# Shaping a minibinder for elongation factor Ts

Our target was elongation factor Ts from Methylacidiphilum infernorum.

Target sequence: MANSLSVHLVKELREKTGAAIMDCKKALEVSKGDIDEAEKWLRQQGIAKAKKKSERLTPEGVIASYIHAGDKIGVLVEVNCETDFVARTPTFKELAKEVAIQIAAASPRFLSKEDIPKEVLDEERQKIIESLKGQNKEDLDKVVQEKLEKFIVDSCLLEQPFVKDQSITVRDLICQRIAQIGENIVVRRFVRFQLGEEIEN

Starting binder: QSEPELMIIDAAIEANRIYKEFEKRGGRDPKAAIRRVKNLVDAYIEKYARYMKERGLEPPPGYKEFFRSWYRRYKRYIRARAR

Predicted structure:
């Protein structure tokens, strides 16, 4: 084992990823010293860790706010975690702020795909079908599903590309923070006000 | 939020506004909406570079590609909702 020879690689990987030293050692061992493959492996493990934690109850957290410069857009969001200790940390508070900024910038209607009411999905599906009159049935079904998926990605906070790093979704961002913090984290609810918007009853 | 970060958020907000207006119009004239987003992104690239130059700063490497990634995403959204 090249543990003494690989000390530089472990330090480099830790500096690059922020992962724990033992995880970096495992990643390099699995990846035979290849930094890029070790980083990919660590990312996959972070997703798996987040999935294992996703069933934990989250009774704590913060209410985060964001008022965009110019005072025309305002957001409140509730982000939950497992303990009050984590809720008070800068890392957790920063995540909550980033989520509030995302909501301000991209105006999601729903938290996740699963939160879209069936009625809303049915309405959107019919709008898409109407817009595609004249195509054959086999083409129609595939195009409808593709367009419906784009609606879901645009409308759901967790499925949106993150405004500050569009290579990941908001869901990916939260999974990364769950892996870093070691607690489950859930966005529970949000509101977005825009000056002059129509009010629905 | 620093002024450069606010420019990024502003660009995202304005691109989203253009897309929502296009959507409200029933997805008509996608080429015009795409052009508006492109012009917006190009304007923010210039504004960001000017801000940095006036303060004797260098823009971060890859800043143009970062702003252009918003253009590419909204172009895809507009095409998906086009009639």
């Amino acid at each position: 084992m090249a543990n003494s020879l690989s000390v530089h690689l472990v330090k480099e990987l830790r500096e690059k990823t922020g992962a724990a030293i033992m995880d970096c050692k495992k990643a390099l061992e699995v990846s035979k010293g290849d930094i890029d493959e070790a980083e990919k492996w660590l990312r996959q493990q972070g997703i798996a860790k987040a999935k294992k934690k996703s069933e934990r109850l989250t009774p704590e957290g913060v209410i985060a706010s964001y008022i965009h410069a110019g005072d025309k857009i305002g957001v409140l969001v509730e982000v939950n975690c497992e303990t009050d200790f984590v809720a008070r940390t800068p890392t957790f508070k920063e995540l909550a702020k980033e989520v509030a900024i995302q909501i301000a910038a991209a105006s999601p209607r729903f938290l996740s795909k699963e939160d879209i009411p069936k009625e809303v999905l049915d309405e959107e599906r019919q709008k898409i079908i109407e817009s595609l009159k004249g195509q054959n049935k086999e083409d129609l079904d595939k195009v409808v599903q593709e367009k419906l998926e784009k609606f879901i990605v645009d409308s759901c906070l967790l499925e949106q590309p993150f405004v500050k790093d569009q290579s990941i979704t908001v869901r990916d961002l939260i999974c990364q923070r769950i892996a870093q913090i070691g607690e489950n984290i859930v966005v529970r609810r949000f509101v977005r006000f825009q000056l002059g918007e129509e009010i629905e009853n | 939020q620093s002024e450069p970060e606010l420019m990024i958020i502003d660009a995202a907000i304005e691109a989203n506004r253009i897309y929502k207006e296009f959507e409200k119009r029933g997805g008509r004239d996608p080429k015009a909406a795409i052009r508006r987003v492109k012009n917006l992104v190009d304007a923010y690239i210039e504004k960001y570079a000017r801000y940095m130059k006036e303060r004797g700063l260098e823009p971060p490497p890859g800043y143009k590609e970062f702003f252009r990634s918003w253009y590419r995403r909204y172009k895809r959204y507009i095409r998906a909702r086009a009639r």

Every structure and binding effect here was predicted by computer, and none was measured in a laboratory.

## The ends of the binder

Let's begin with Arg83His, in the binder's tail, where arginine grazed target Ser131. This variant underperformed its parent, the starting design, in silico and was dropped. Histidine also grazed Ser131, so the local contact explained little, though elsewhere binder Lys20 lost its salt bridge to target Asp154.

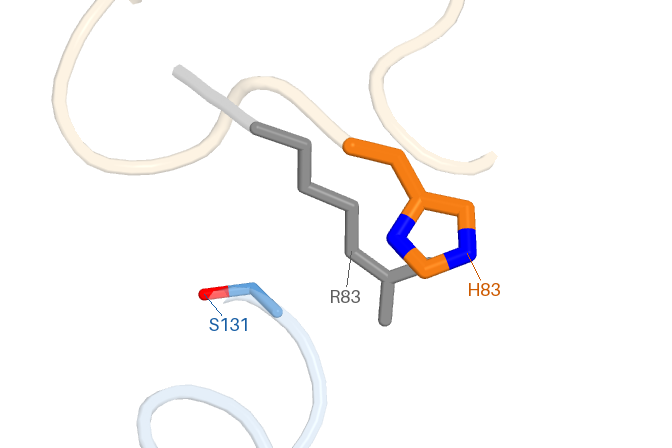
Arg83His beside target Ser131, with the old side chain gray, the new one orange and the target blue. Dashes in these pictures mark polar contacts in a single prediction; the text counts only contacts that most of the models share.

Next came Gln1Tyr/Ile9Thr/Ser69Ala. Terminal Gln1 had touched target Ile101 and hydrogen-bonded to Lys164; Ile9, in helix 1, lay against target His68 and Ile101; Ser69, in helix 3, hydrogen-bonded to target Gln166. In silico, the variant underperformed. The binder shifted, with Tyr1 against target Lys97, Glu98 and Ile101, Thr9 adding Ala105, and Ala69 only skimming Gln166. Lost hydrogen bonds or a more polar position 9 may have contributed.

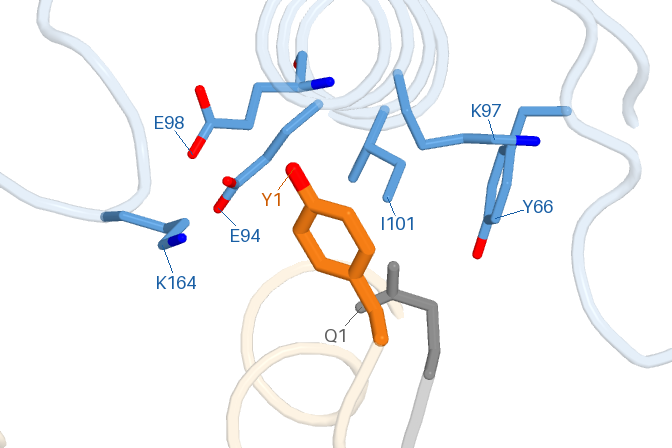
Gln1Tyr near target Lys97, Glu98, Ile101 and Lys164.

## Around target Asp154

Now consider Tyr19Phe/Lys20Arg/Phe66His. In helix 1, Tyr19 had rested on target Asp154 and Lys20 formed a salt bridge with it, while Phe66, in helix 3, leaned on target Lys164. This variant outperformed the parent by a wide margin in silico and replaced it.

Phe19 stayed against Asp154, and His66 made only light contacts. Arg20 kept the salt bridge and added hydrogen bonds to the target backbone at Ala106, Ser107 and Asp154, and to the Ser107 side chain. Arginine's broad guanidinium group can reach several acceptors at once, a plausible source of the gain, although the changes came together.

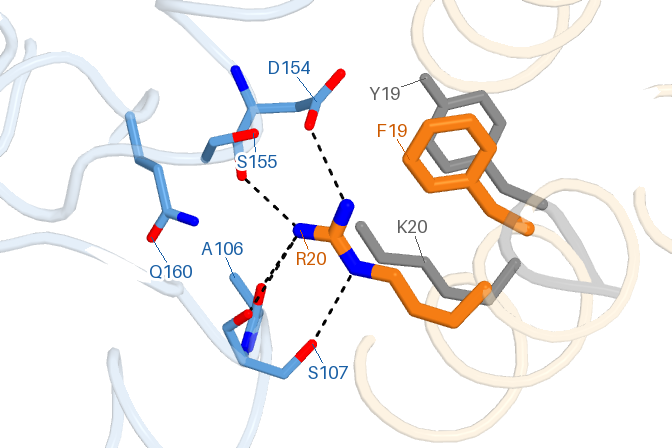
Lys20Arg and Tyr19Phe near target Ala106, Ser107 and Asp154.

Leu6Val/Arg20Tyr/Arg81Trp changed that arginine along with Leu6, in helix 1, which had brushed target Tyr66 and His68, and Arg81, in helix 3, which paired with target Glu124 and Asp154 and lay against Phe151. It underperformed heavily in silico. Val6 and Trp81 had no steady partners, and the binder moved, bringing Tyr20 to target Gln194, Gly196 and Glu197. Removing both positive charges near Asp154 probably released an anchor.

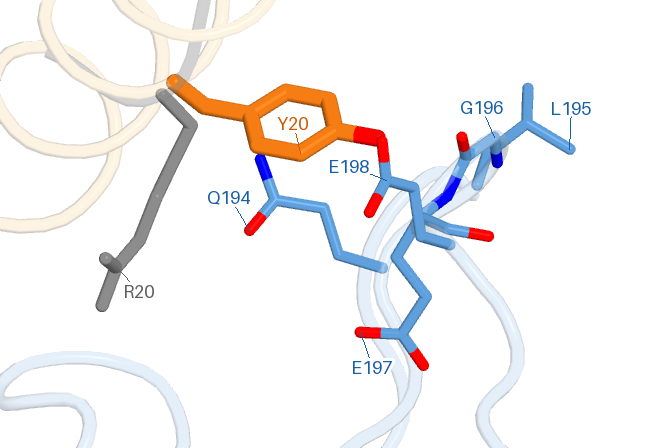
Arg20Tyr near target Gln194, Gly196 and Glu197, with the old binder overlaid on the new pose.

What about Arg20Lys/Tyr77Arg? Arg20 had held its network around target Ser107 and Asp154, and Tyr77, in helix 3, covered target Val153 and Asp154. The variant greatly underperformed in silico. In a shifted pose, Lys20 had no lasting contact and Arg77 scarcely reached Asp154. Positive charge alone apparently could not replace the hydrogen bonds and aromatic packing.

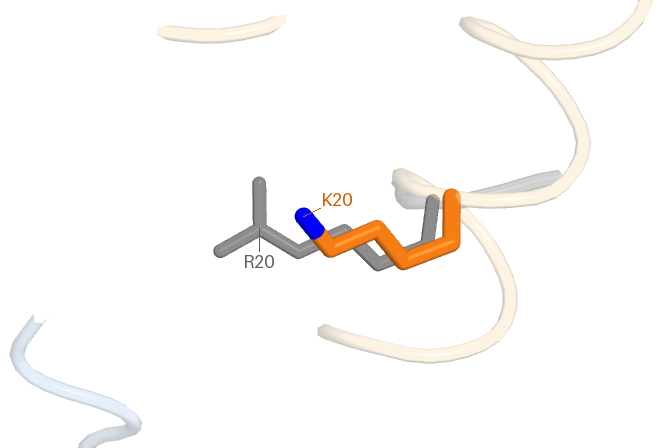
Arg20Lys, with the old binder overlaid on the new pose and no target residue near enough to draw.

## Helix 3 and its neighbors in helix 1

Arg73Leu/Arg79Leu lay wholly in helix 3. Arg73 had rested on target Pro161 and hydrogen-bonded to Gln166, while the backbone of Arg79 bonded to target Lys147. In silico this variant slightly outperformed the parent, and both leucines were carried forward. The Pro161 contact and the backbone bond survived. Leucine may suit proline's nonpolar ring, but either change could have supplied the small gain.

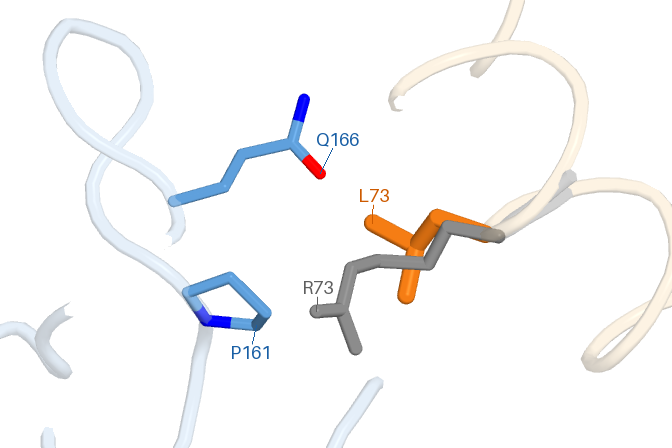
Arg73Leu beside target Pro161 and Gln166.

Then came Asp10Asn/Tyr77Phe. Asp10, in helix 1, had hydrogen-bonded to target His68, and Tyr77 lay over target Val153 and Asp154. The result was roughly a tie in silico, so the parent stayed. Both new residues kept those contacts, suggesting that neither the aspartate's charge nor the tyrosine's hydroxyl was essential.

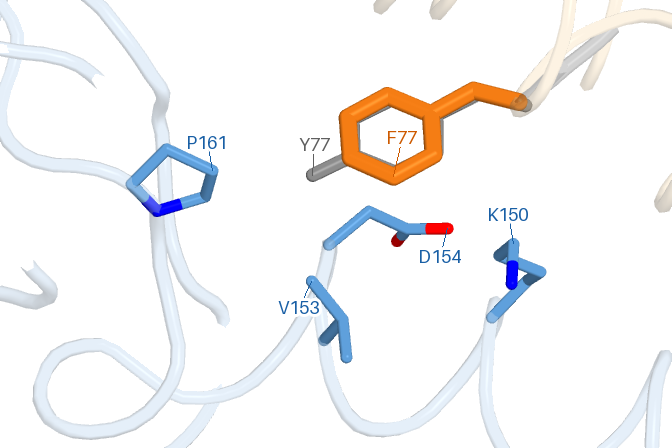
Tyr77Phe near target Lys150, Val153, Asp154 and Pro161.

Phe19Tyr/His66Phe/Tyr77Phe exchanged rings that had touched, respectively, target Asp154, Lys164, and Val153 with Asp154. It ran about level with the parent in silico and was not kept. Those contacts persisted, while Tyr19 added a hydrogen bond to Asp154 and Phe77 reached target Lys150. Notice that positions 19 and 66 had returned to their starting residues, which points toward Arg20 as the main source of the earlier jump.

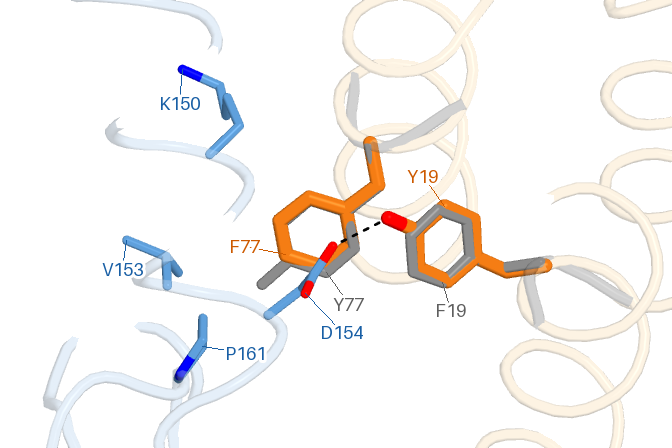
Tyr77Phe and Phe19Tyr near target Lys150, Val153 and Asp154.

Take Gln1Tyr/Asp10Tyr/Trp70Ile next. Gln1 had skimmed target Ile101 and Lys164, Asp10 bonded to target His68, and Trp70, in helix 3, sat against target Val163 and Gln166. This variant underperformed slightly in silico. Tyr1 settled onto Ile101 and Lys164, and Tyr10 traded the hydrogen bond for packing against target His68 and Ala69, but Ile70 only grazed Gln166. Losing that bond or the ring at 70 may have outweighed the added packing.

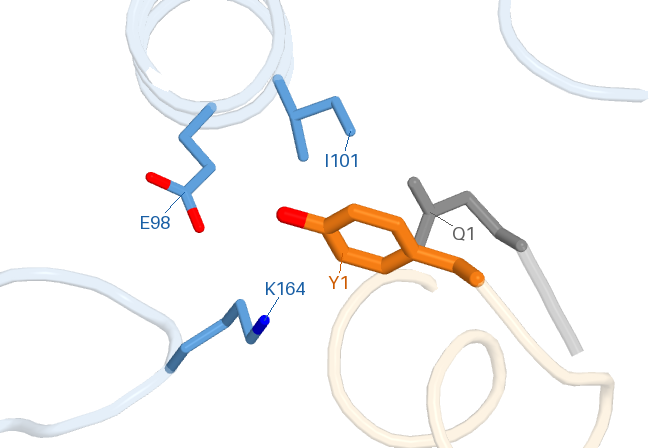
Gln1Tyr near target Glu98, Ile101 and Lys164.

Arg20Lys/Leu73Arg/Ala80Ser involved the Arg20 network, Leu73 on target Pro161, and Ala80, late in helix 3, which touched target Lys150 and bonded through its backbone to Lys147. In silico, it underperformed by a large margin. Arg73 kept Pro161 and Ser80 kept only the backbone bond. Lys20 retained the Asp154 salt bridge without the surrounding hydrogen bonds, and binder Asn16 let go of target Ala106 and Ser107. Again, the missing network seems the likeliest cause.

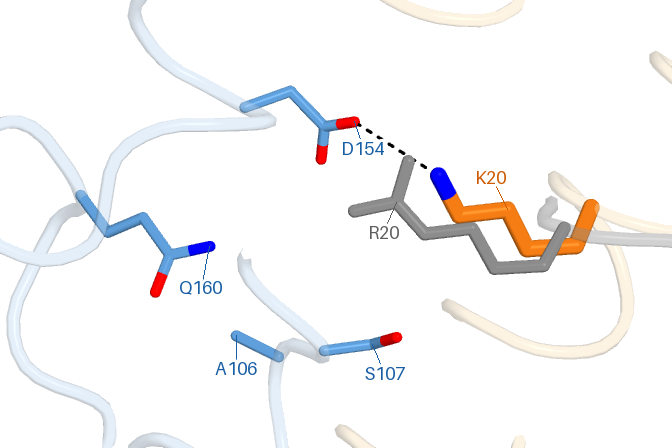
Arg20Lys near target Ala106, Ser107, Asp154 and Gln160.

Trp70Phe was a single change to the ring lying against target Val163 and Gln166. It outperformed the parent in silico and took its place. Phe70 kept both partners, binder His66 gained a hydrogen bond to the Val163 backbone, and binder Ser69 went from hydrogen bonding to packing against Gln166. Here we can credit the change itself; perhaps the smaller ring let this stretch of helix settle more comfortably.

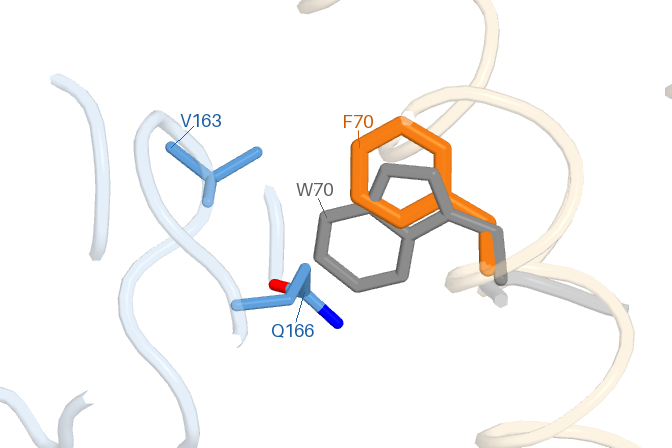
Trp70Phe beside target Val163 and Gln166.

## An outlying loop and the Asp154 region

Leu57Arg altered a binder loop residue with no regular target partner. The variant about matched the parent in silico and was set aside. Arg57 found no steady partner either, so this position probably mattered little to the interface.

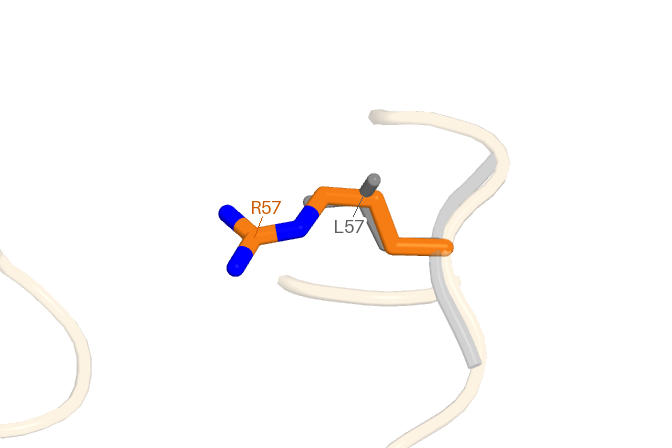
Leu57Arg, with no target residue close enough to show.

Now take Arg20His/Tyr74Val/Arg81Leu. Both arginines had formed salt bridges to target Asp154, Arg81 also to Glu124, while Tyr74, in helix 3, brushed target Ala105 and Ala106. The variant underperformed severely in silico. His20 only skimmed target Ser107 and Asp154, Val74 had no stable contact, and Leu81 offered just a backbone bond to target Lys147. These shorter, largely uncharged side chains presumably could not hold the acidic patch.

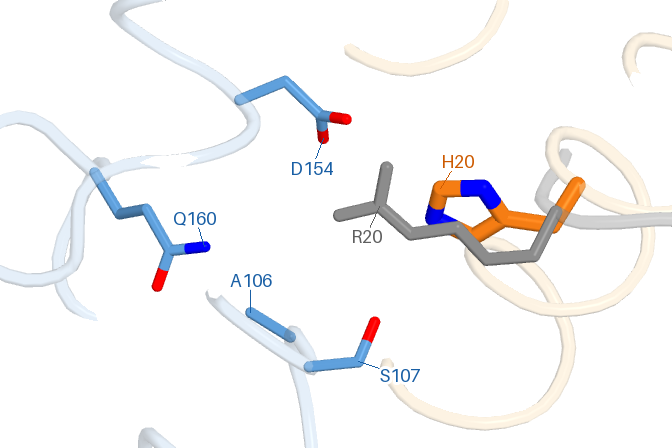
Arg20His near target Ala106, Ser107, Asp154 and Gln160.

## Around target His68

With Gln1Lys/Ile13Leu, we move along helix 1. Gln1 had lightly touched target Tyr66, Lys97, Ile101 and Lys164, and Ile13 nestled against target His68, Ile73 and Ala105. In silico there was little to separate variant from parent, which stayed. Lys1 formed a salt bridge with target Glu94 and lay against Ile101, while Leu13 kept isoleucine's partners. The patch seemed to accept either aliphatic shape, and a salt bridge at a chain end may be worth little.

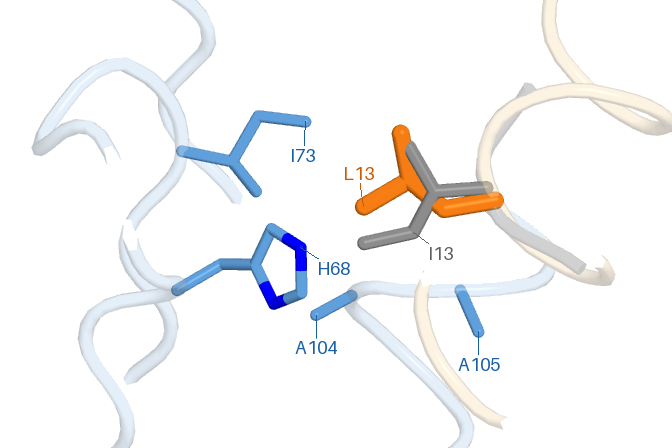
Ile13Leu among target His68, Ile73, Ala104 and Ala105.

Leu6Tyr replaced a helix 1 residue that had rested on target Ala69. This variant performed about on par with the parent in silico and was not adopted. Tyr6 lay against target Tyr66 instead, apparently trading one contact for another of similar value.

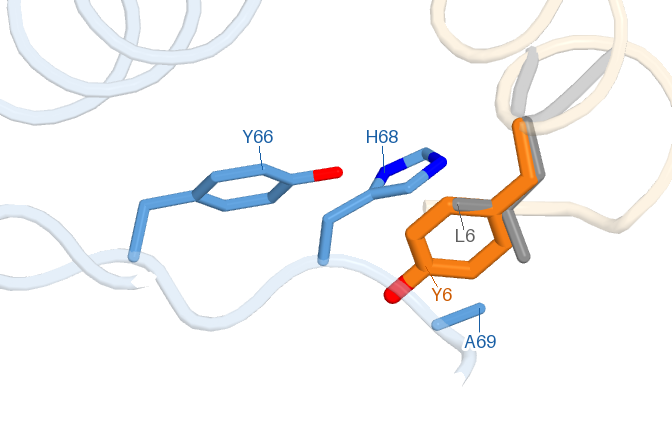
Leu6Tyr near target Tyr66, His68 and Ala69.

## The whole interface

The best design carried Tyr19Phe/Lys20Arg/Phe66His/Trp70Phe/Arg73Leu/Arg79Leu. It far outperformed the start in silico, with a confidently predicted interface.

Final binder: QSEPELMIIDAAIEANRIFREFEKRGGRDPKAAIRRVKNLVDAYIEKYARYMKERGLEPPPGYKEHFRSFYRLYKRYILARAR

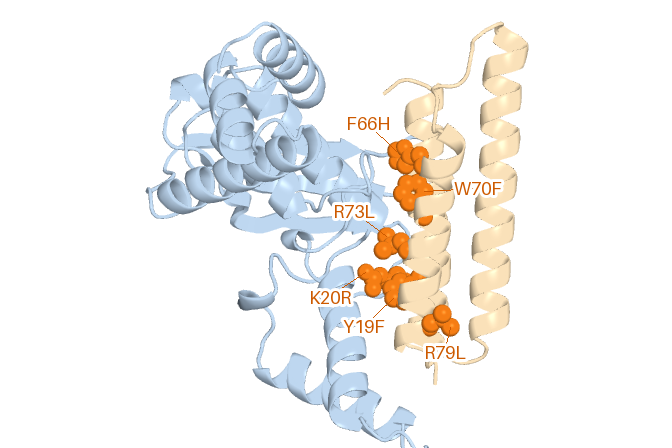
The final complex, with the target pale blue, the binder pale orange and side chains that differ from the start as orange spheres.

So what does this target want? Above all, the predictions favored arginine at binder position 20, pairing with target Asp154 and hydrogen-bonding to Ala106 and Ser107. Binder Asn16 supported that site, and Arg81 bridged target Glu124 and Asp154, though it was never changed independently of Arg20.

Around this polar anchor, the predictions favored nonpolar packing: isoleucine at 9 and isoleucine or leucine at 13 near target His68, phenylalanine over tryptophan at 70 against target Val163, and perhaps leucine at 73 on target Pro161. Binder positions 19 and 77 accepted phenylalanine or tyrosine, 66 histidine or phenylalanine, and 10 aspartate or asparagine.

What should we avoid? Every variant that replaced Arg20, even with lysine, fell far behind in predicted binding, although each carried other changes too. More tentatively, the predictions favored keeping position 9 nonpolar and leaving rings at 70 and 77.